The target is the YjeF N-terminal domain of the bifunctional NAD(P)H-hydrate repair enzyme Nnr from Thermosynechococcus vestitus.

Target sequence: MQAIEGAMFNGGLPIPALMEKVGQRLSHYLQAHFPTSQYPRVAVLAGPGHNGGDALVVARELWHRGYQVKLWQPFERLKPLTADHARYARFLGLPFVERVEALQEVDVIVDGLFGFGLERELTGELAHAIDEINTWPQPRVSIDVPSGLHSDTGAVLGTAIRADRTLCLGLWKRGLLVEEAQPWVGQGVLIPFDIPSVVIE

Starting minibinder sequence: RSLKDMVIDLYVDVKNKQHRSKHREKADEPIRILRFLLKIVNANEDAGTNEEINRVVRTIAEKVKAEFKELKALD

This is the structural model for those sequences.
Amino acid sequence: MQAIEGAMFNGGLPIPALMEKVGQRLSHYLQAHFPTSQYPRVAVLAGPGHNGGDALVVARELWHRGYQVKLWQPFERLKPLTADHARYARFLGLPFVERVEALQEVDVIVDGLFGFGLERELTGELAHAIDEINTWPQPRVSIDVPSGLHSDTGAVLGTAIRADRTLCLGLWKRGLLVEEAQPWVGQGVLIPFDIPSVVIE
Amino acid sequence: RSLKDMVIDLYVDVKNKQHRSKHREKADEPIRILRFLLKIVNANEDAGTNEEINRVVRTIAEKVKAEFKELKALD
């Protein structure tokens, strides 16, 4: 996936433009399957990398559509593009909560903490927050990969979000399709972003 | 590579071709077969690995692979 995004960039598609495209498609899926009439309150978990950037675009787009959106982003250092989206969300007035417990009263949880490429085990306060969220009754929807799942092997790296749905971006990751990962992945859904054949063939 | 890896890798390939194919419904049966084969391989490993079962799984997987090669040629 990182090589694919790089190849598209070298072909002339800017990374910020791709993130907007991905975020719009994710937002459209969420509006269609979790409409405001039934799921007016949304929690968005935003990581420090580009999966968090995608999540912040989703948060912004749902907020524009009348959802009540709360963000949790417990990271001090963010990738530059993700930091831009976090700053814009604050400019718009979207609330960033300090503790995950402030999210217990929402109707749906969007997991954008980590996508493909996670290699290290999740530990500490982050892992405890994920374990807490996994006990809650709301549907959990993961962007790209359940945070904490290895995208190639499907192994749980310390802990992982136990997703009810996983919105896989672009191509199916092998780790989403192994049997051991199925309790974590839930319903896998492919969200295409038009990867050209020349990049993947 | 193991039989399980062979089946998983083929399953990934079929799923990733399906949504980009003009003949996407033709991948439905291969996908169902490959999911079933994965369940069989996992159950066989859990039960202590019967090699006759693995031989049957490999035979079916190779037939699906040949059919998938034909499906790819349609696009």

All structures and changes in binding described here are computed predictions, not measurements.

Problem: How does the starting binder respond to Y11->I in helix 1 and K39->R in helix 2?

Solution: It ranks lower, so the start remains the current lead. Binder Y11 rests against target L177, which the shorter isoleucine hardly reaches. Binder K39 forms a salt bridge with target E179, but arginine, despite having the same charge, only grazes it. Either loss could explain the result.

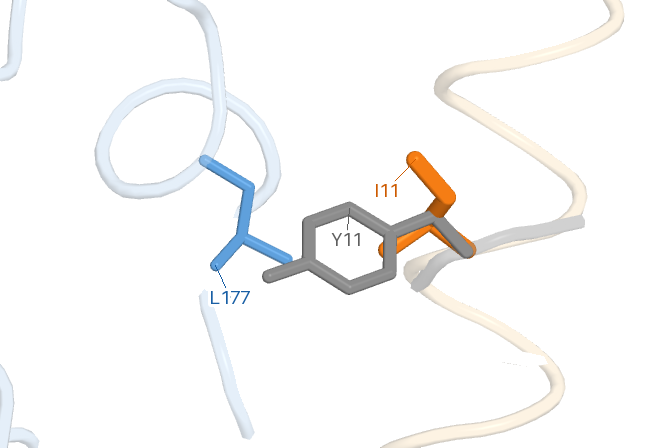
Y11->I is shown beside target L177, with the old side chain gray, the new one orange and the target blue. Only one of the repeated predictions is pictured each time, with dashes for its possible hydrogen bonds; the text follows the consensus of the predictions, so the two can differ.

Problem: What do I8->L and K15->L, both in binder helix 1, do to predicted binding?

Solution: Predicted binding is improved, and this variant becomes the current lead. Position 8 stays against target R174 and trades V178 for L177. At position 15, leucine meets target W172 and L177, as lysine does. It plausibly suits these nonpolar neighbors better because it brings no charge, though the trial does not separate the substitutions.

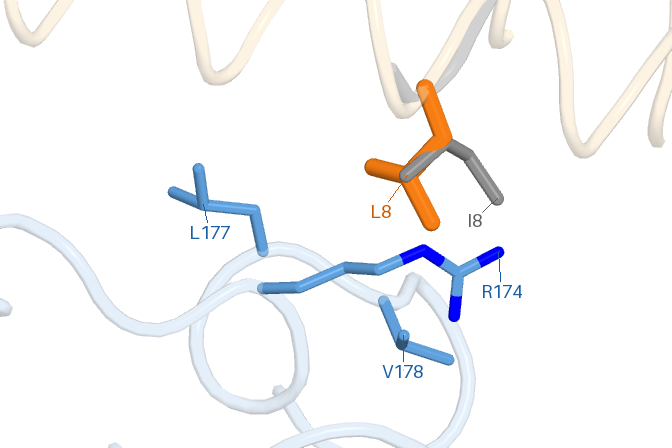
I8->L is shown with target R174, L177 and V178.

Problem: Where does the binder rank with K4->N, L8->Y, D9->Q and N16->Y along helix 1?

Solution: It ranks far lower, and the current lead stays. The variant cannot be placed reliably on the target, so only the old contacts offer clues. It removes the charges that pair binder K4 with target E180 and binder D9 with target R174. It also enlarges L8 and replaces N16, which hydrogen-bonds to the backbone of target W172.

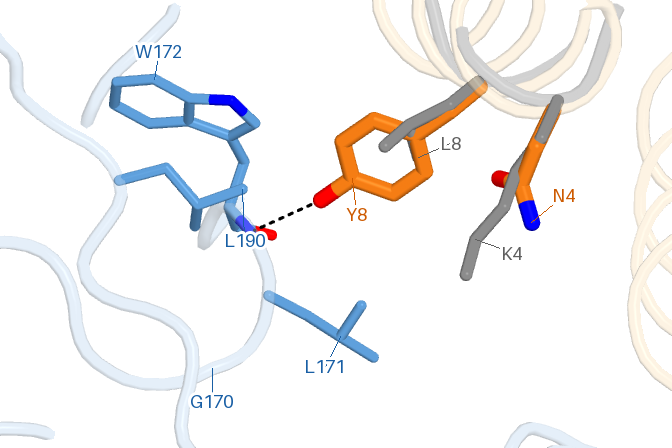
L8->Y and K4->N appear with target G170, L171, W172 and L190, the old binder overlaid on the new pose.

Problem: What follows from K4->T, L8->W, D9->A and L15->Y in the same helix?

Solution: Predicted binding is greatly reduced, and the substitutions are dropped. Again no trustworthy arrangement emerges, although binder N16 is intact. Threonine and alanine cannot make the salt bridges to target E180 and R174, and the new aromatic rings may crowd the surface around target L177.

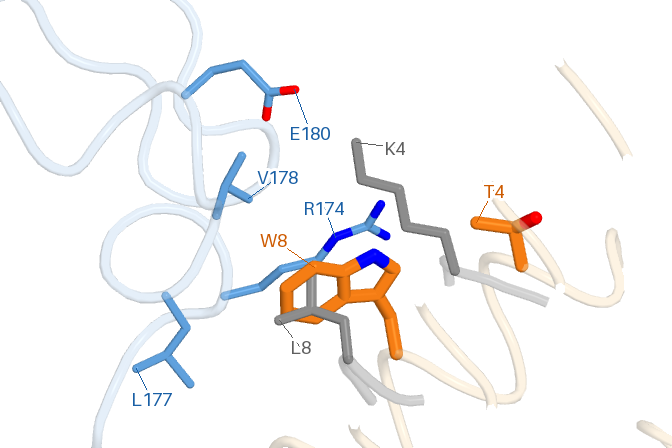
L8->W and K4->T are drawn with target R174, L177, V178 and E180.

Problem: How does the binder fare with just K4->R and D9->Y?

Solution: It ranks far below the current lead. Arginine preserves the salt bridge with target E180, whereas tyrosine lies against target R174 without balancing its charge. Binder D5 and L8 also lose their hold on R174, and V12 leaves target L177. Disruption around R174 is the likelier cause, though D9->Y is not tested alone.

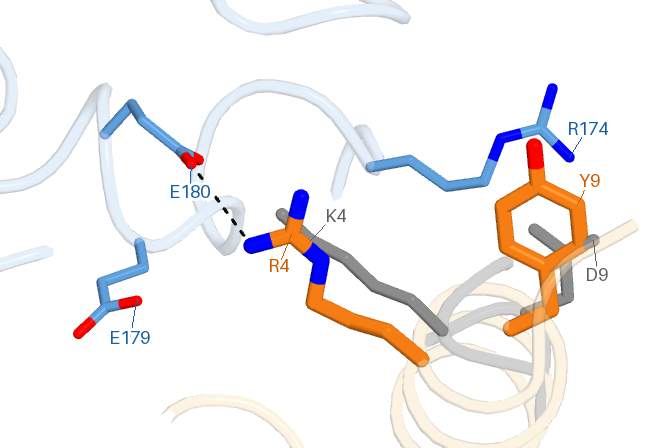
K4->R and D9->Y are shown near target R174, E179 and E180.

Problem: What is the effect of R1->W at the binder's N-terminus, with D5->Q and H19->I in helix 1?

Solution: Predicted binding is sharply reduced, so none is kept. Position 1 has no lasting target contact either way, and isoleucine 19 adds target L171 to the contact with L190. However, glutamine 5 gives up the salt bridge to target R174, binder V12 loses target L177, and binder E45 comes near the like-charged target E180. These costs appear to outweigh the added packing.

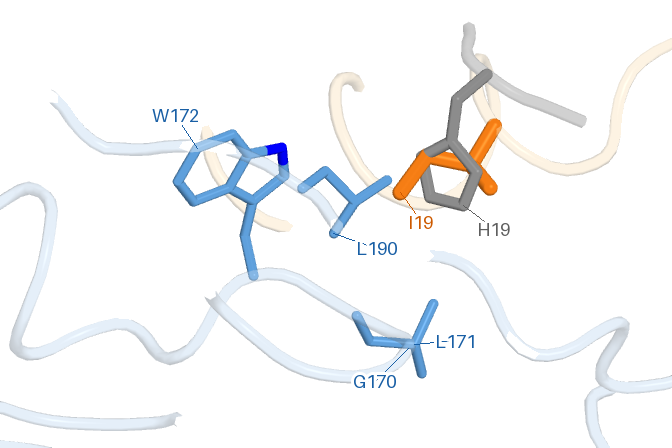
H19->I is shown with target G170, L171, W172 and L190.

Problem: How do K4->D, L8->M and R20->W, spread along helix 1, change the ranking?

Solution: The variant ranks much lower and is set aside. Methionine 8 adds target V178, and tryptophan 20 extends from target I200 onto L171, D194 and I195. Yet reversing the charge at position 4 removes the bridge to target E180. Binder Y11 and V12 also leave target L177, and N42 leaves target E179. The new contacts seem a poor exchange for the old.

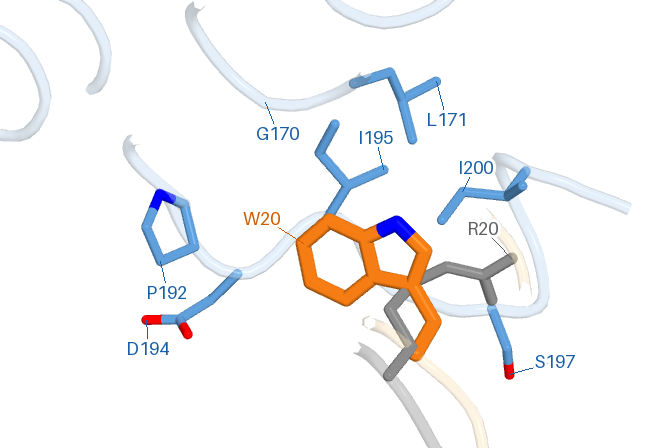
R20->W is drawn among target residues including L171, D194, I195 and I200.

Problem: What happens when L8->E and D9->Y shift a negative charge one position along the binder?

Solution: Predicted binding is greatly reduced, leaving the current lead in place. Glutamate 8 forms a salt bridge with target R174 but abandons L177. Tyrosine 9 touches R174 and hydrogen-bonds to target D152. Meanwhile, binder V12 moves from target R174 to W172, and N42 loses its packing against target E179. A relocated bridge apparently cannot replace the original leucine and aspartate.

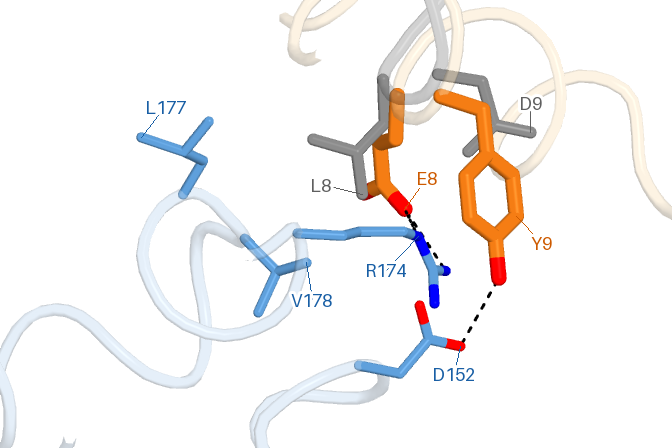
L8->E and D9->Y appear with target D152, R174, L177 and V178.

Problem: How does a binder carrying D5->E, D9->W and L15->I compare with the current lead?

Solution: It ranks far lower and is discarded. Glutamate 5 keeps its charge but no longer holds target R174, and tryptophan 9 offers R174 only packing. Isoleucine 15 retains target W172 while losing L177. Nearby contacts rearrange, including a new bridge from binder K4 to target E179, which does not seem to compensate.

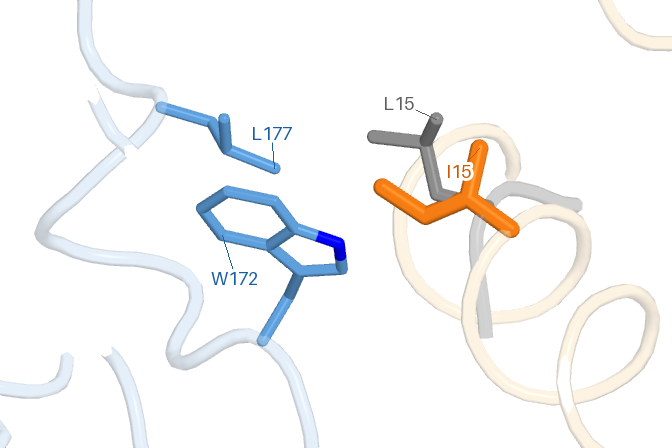
L15->I is shown beside target W172 and L177.

Problem: What comes of L8->M, D9->W and L15->F in helix 1, plus N42->R in helix 2?

Solution: Predicted binding is much reduced, and the current lead stands. The bound position is too uncertain to assign new contacts. Possible causes include removing the D9 bridge to target R174, replacing N42, which hydrogen-bonds to target E179, and reshaping the leucine surface against target L177.

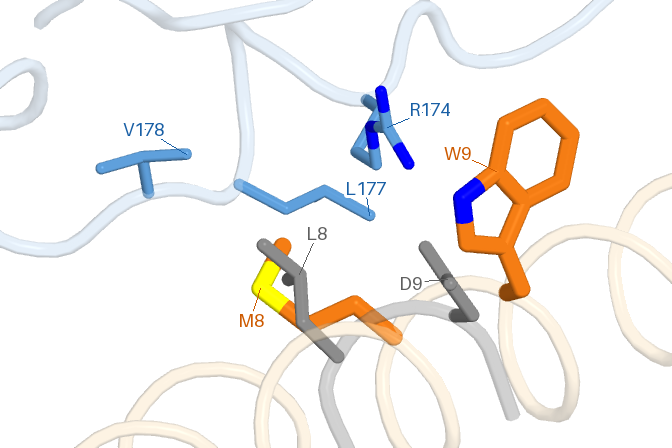
L8->M and D9->W are drawn with target R174, L177 and V178.

Problem: Where do L8->I, N42->S and I60->L, one in each helix, leave the binder?

Solution: Predicted binding is essentially unchanged, and they are not adopted. Isoleucine 8 covers target R174, L177 and V178, while position 60 stays off the interface. Serine 42 still touches target E179 without the hydrogen bond, and binder K39 picks up a salt bridge to E179. These small changes may balance.

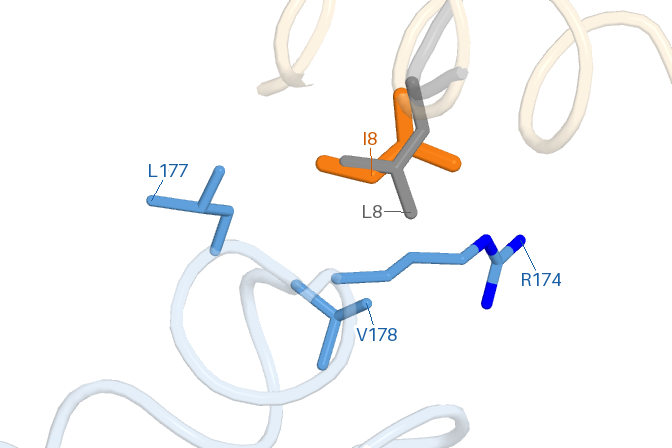
L8->I is shown with target R174, L177 and V178.

Problem: What results from K17->H in helix 1, with R24->K and D46->K in helix 2?

Solution: The variant ranks higher and becomes the current lead. Positions 17 and 24 make no stable target contact before or after this trial. Lysine 46 forms a salt bridge with target E179, which an aspartate would tend to repel. That charge reversal is the most plausible explanation, though it is not isolated.

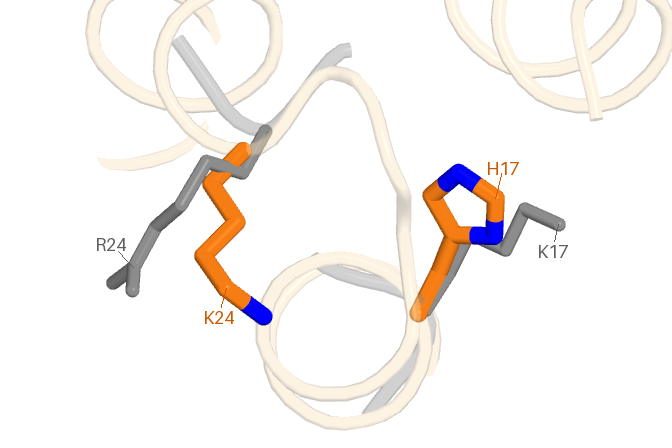
K17->H and R24->K are shown, with no target residue near enough to draw.

Problem: How does the binder respond to H19->L and R20->V in helix 1, with E29->Q and P30->L in helix 2?

Solution: Predicted binding is improved, and all four substitutions pass into the current lead. Leucine 19 reaches target L171 as well as L190, a good chemical match for both. Valine 20 keeps target I200 and adds S197. Positions 29 and 30 do not engage the target, although removing proline might steady the helix. Their separate contributions are unknown.

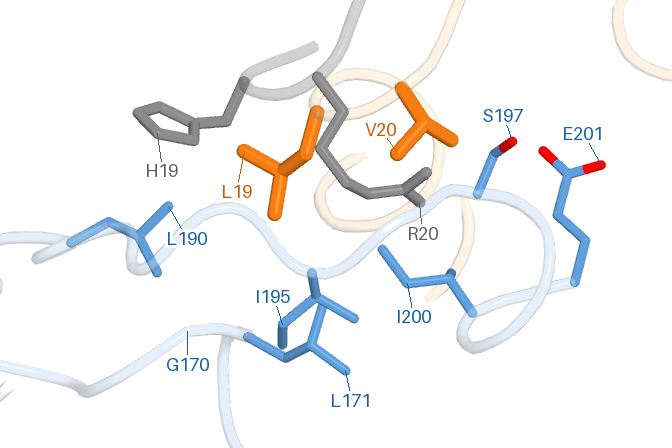
R20->V and H19->L appear among target residues including L171, L190, S197 and I200.

Problem: What do K4->F, V12->R, L19->Y and V20->W in helix 1 do to the ranking?

Solution: The variant falls far below the current lead. Arginine 12 touches target R174 and L177, tyrosine 19 trades target L171 for P192 and a hydrogen bond to D194, and tryptophan 20 lies on target L171 and I200. But phenylalanine 4 cannot bridge to target E180, and binder N42 and K46 lose contacts with target E179. Releasing this acidic patch probably costs more than the larger side chains supply.

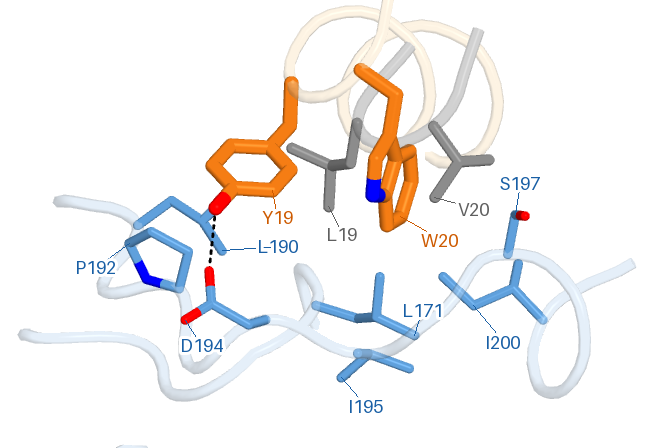
L19->Y and V20->W are drawn with target residues including L171, L190, P192, D194 and I200.

Problem: How does predicted binding respond to V20->Q in helix 1 and A73->K in helix 3?

Solution: It is about the same, so the current lead is retained. Glutamine 20 hydrogen-bonds to target S197 and the backbone of I195 and S197, and rests against P196. These polar contacts appear to be worth roughly as much as valine's packing. Neither residue at position 73 engages the target.

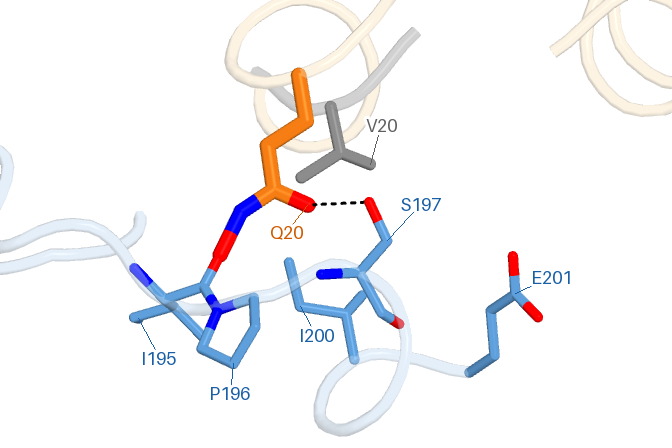
V20->Q is shown with target I195, P196, S197, I200 and E201.

Problem: Where does the binder stand after K4->R, H17->Q and L19->Q in helix 1?

Solution: It ranks slightly lower, and the substitutions are left behind. Arginine 4 maintains the bridge to target E180. In the current lead, H17 now hydrogen-bonds to target E201, and glutamine loses that link. Glutamine 19 keeps target L190 but not L171, while binder L15 slips off target L177. Any of these losses could account for the small decline.

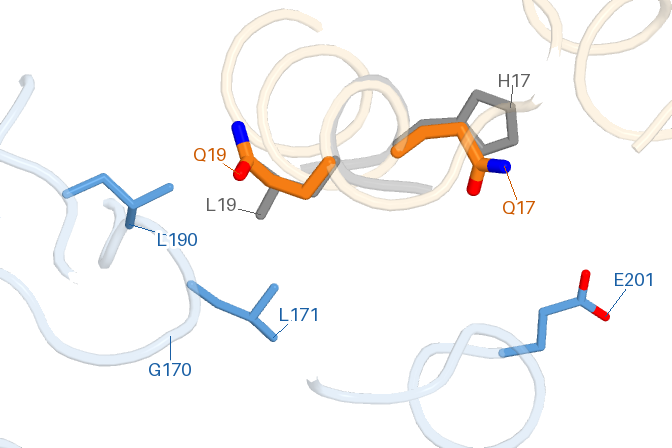
L19->Q and H17->Q appear with target G170, L171, L190 and E201.

Problem: What is the outcome of combining D9->W, N16->S and L19->Y on the binder?

Solution: Predicted binding is severely reduced, and the current lead is kept. No dependable placement is found. The replaced residues supply the D9 bridge to target R174, the hydrogen bond to the backbone of target W172, and packing against target L171 and L190, so helix 1 may lose support along much of its length.

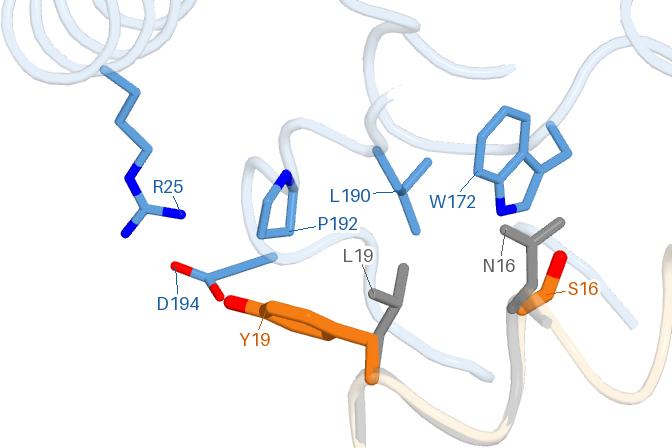
L19->Y and N16->S are shown with target residues including W172, L190, P192 and D194, the old binder overlaid on the new pose.

Problem: How does the binder rank with R1->K, L8->I and H17->K?

Solution: It is roughly level with the current lead, which stays. Position 1 remains unengaged, isoleucine 8 keeps target R174 without L177, and binder V12 shifts from target R174 to W172. Lysine 17 loses the hydrogen bond to target E201, suggesting that this bond contributes little.

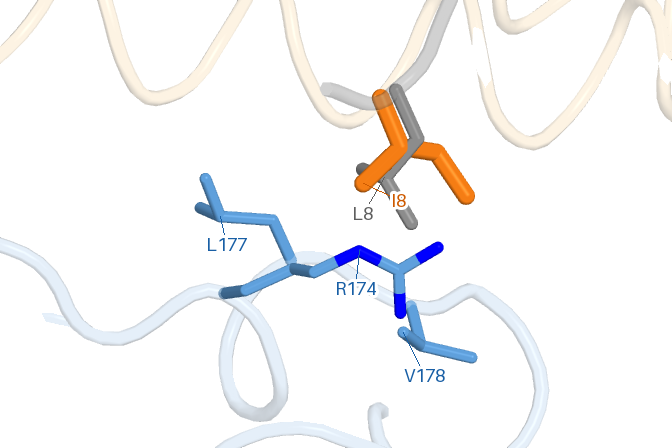
L8->I is drawn beside target R174, L177 and V178.

Problem: What happens with V20->N in helix 1 and T49->D in a binder loop?

Solution: Predicted binding is effectively unchanged, and neither is carried forward. Asparagine 20 exchanges valine's packing for hydrogen bonds to target S197 and the backbone of I195, much as glutamine does. Position 49 has no persistent target contact in either form.

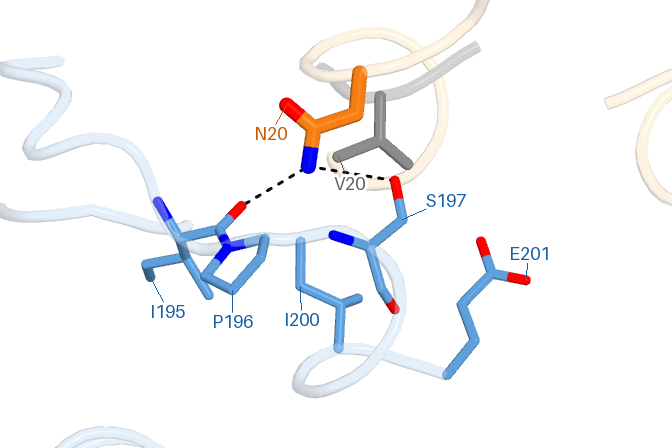
V20->N is shown with target I195, P196, S197, I200 and E201.

The best design overall is the current lead, which ranks far higher than the start. It carries I8->L, K15->L, K17->H, H19->L, R20->V, R24->K, E29->Q, P30->L and D46->K, and its interface is predicted with confidence.

Final sequence: RSLKDMVLDLYVDVLNHQLVSKHKEKADQLIRILRFLLKIVNANEKAGTNEEINRVVRTIAEKVKAEFKELKALD

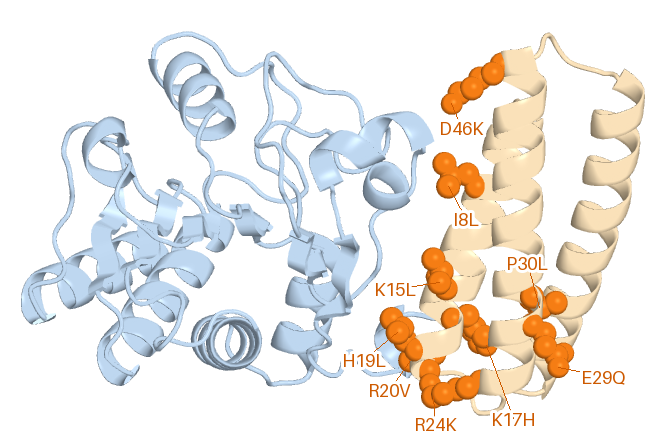
The final complex shows the target in pale blue and the binder in pale orange, with side chains that differ from the start as orange spheres.

Against this target, the predictions favor a binder whose helix 1 combines matched charges with moderately sized nonpolar side chains. Binder D5 and D9 pair with target R174. A positive residue at binder position 4, lysine or arginine, pairs with target E180, while N42 and K46 on helix 2 engage target E179.

For packing, they favor leucine or isoleucine at binder position 8 and valine at 12 near target R174, Y11 against target L177, L15 against target W172 and L177, and L19 against target L171 and L190. Binder N16 adds a hydrogen bond to the backbone of target W172. Position 17 seems tolerant, and position 20 accepts either valine or a hydrogen-bonding amide near target S197.

The predictions disfavor replacing either aspartate, removing the positive charge at position 4, or bringing acidic side chains close to target E179 and E180. They also disfavor adding large aromatic residues at the expense of those salt bridges. Because every trial combines substitutions, these preferences are inferred from recurring patterns.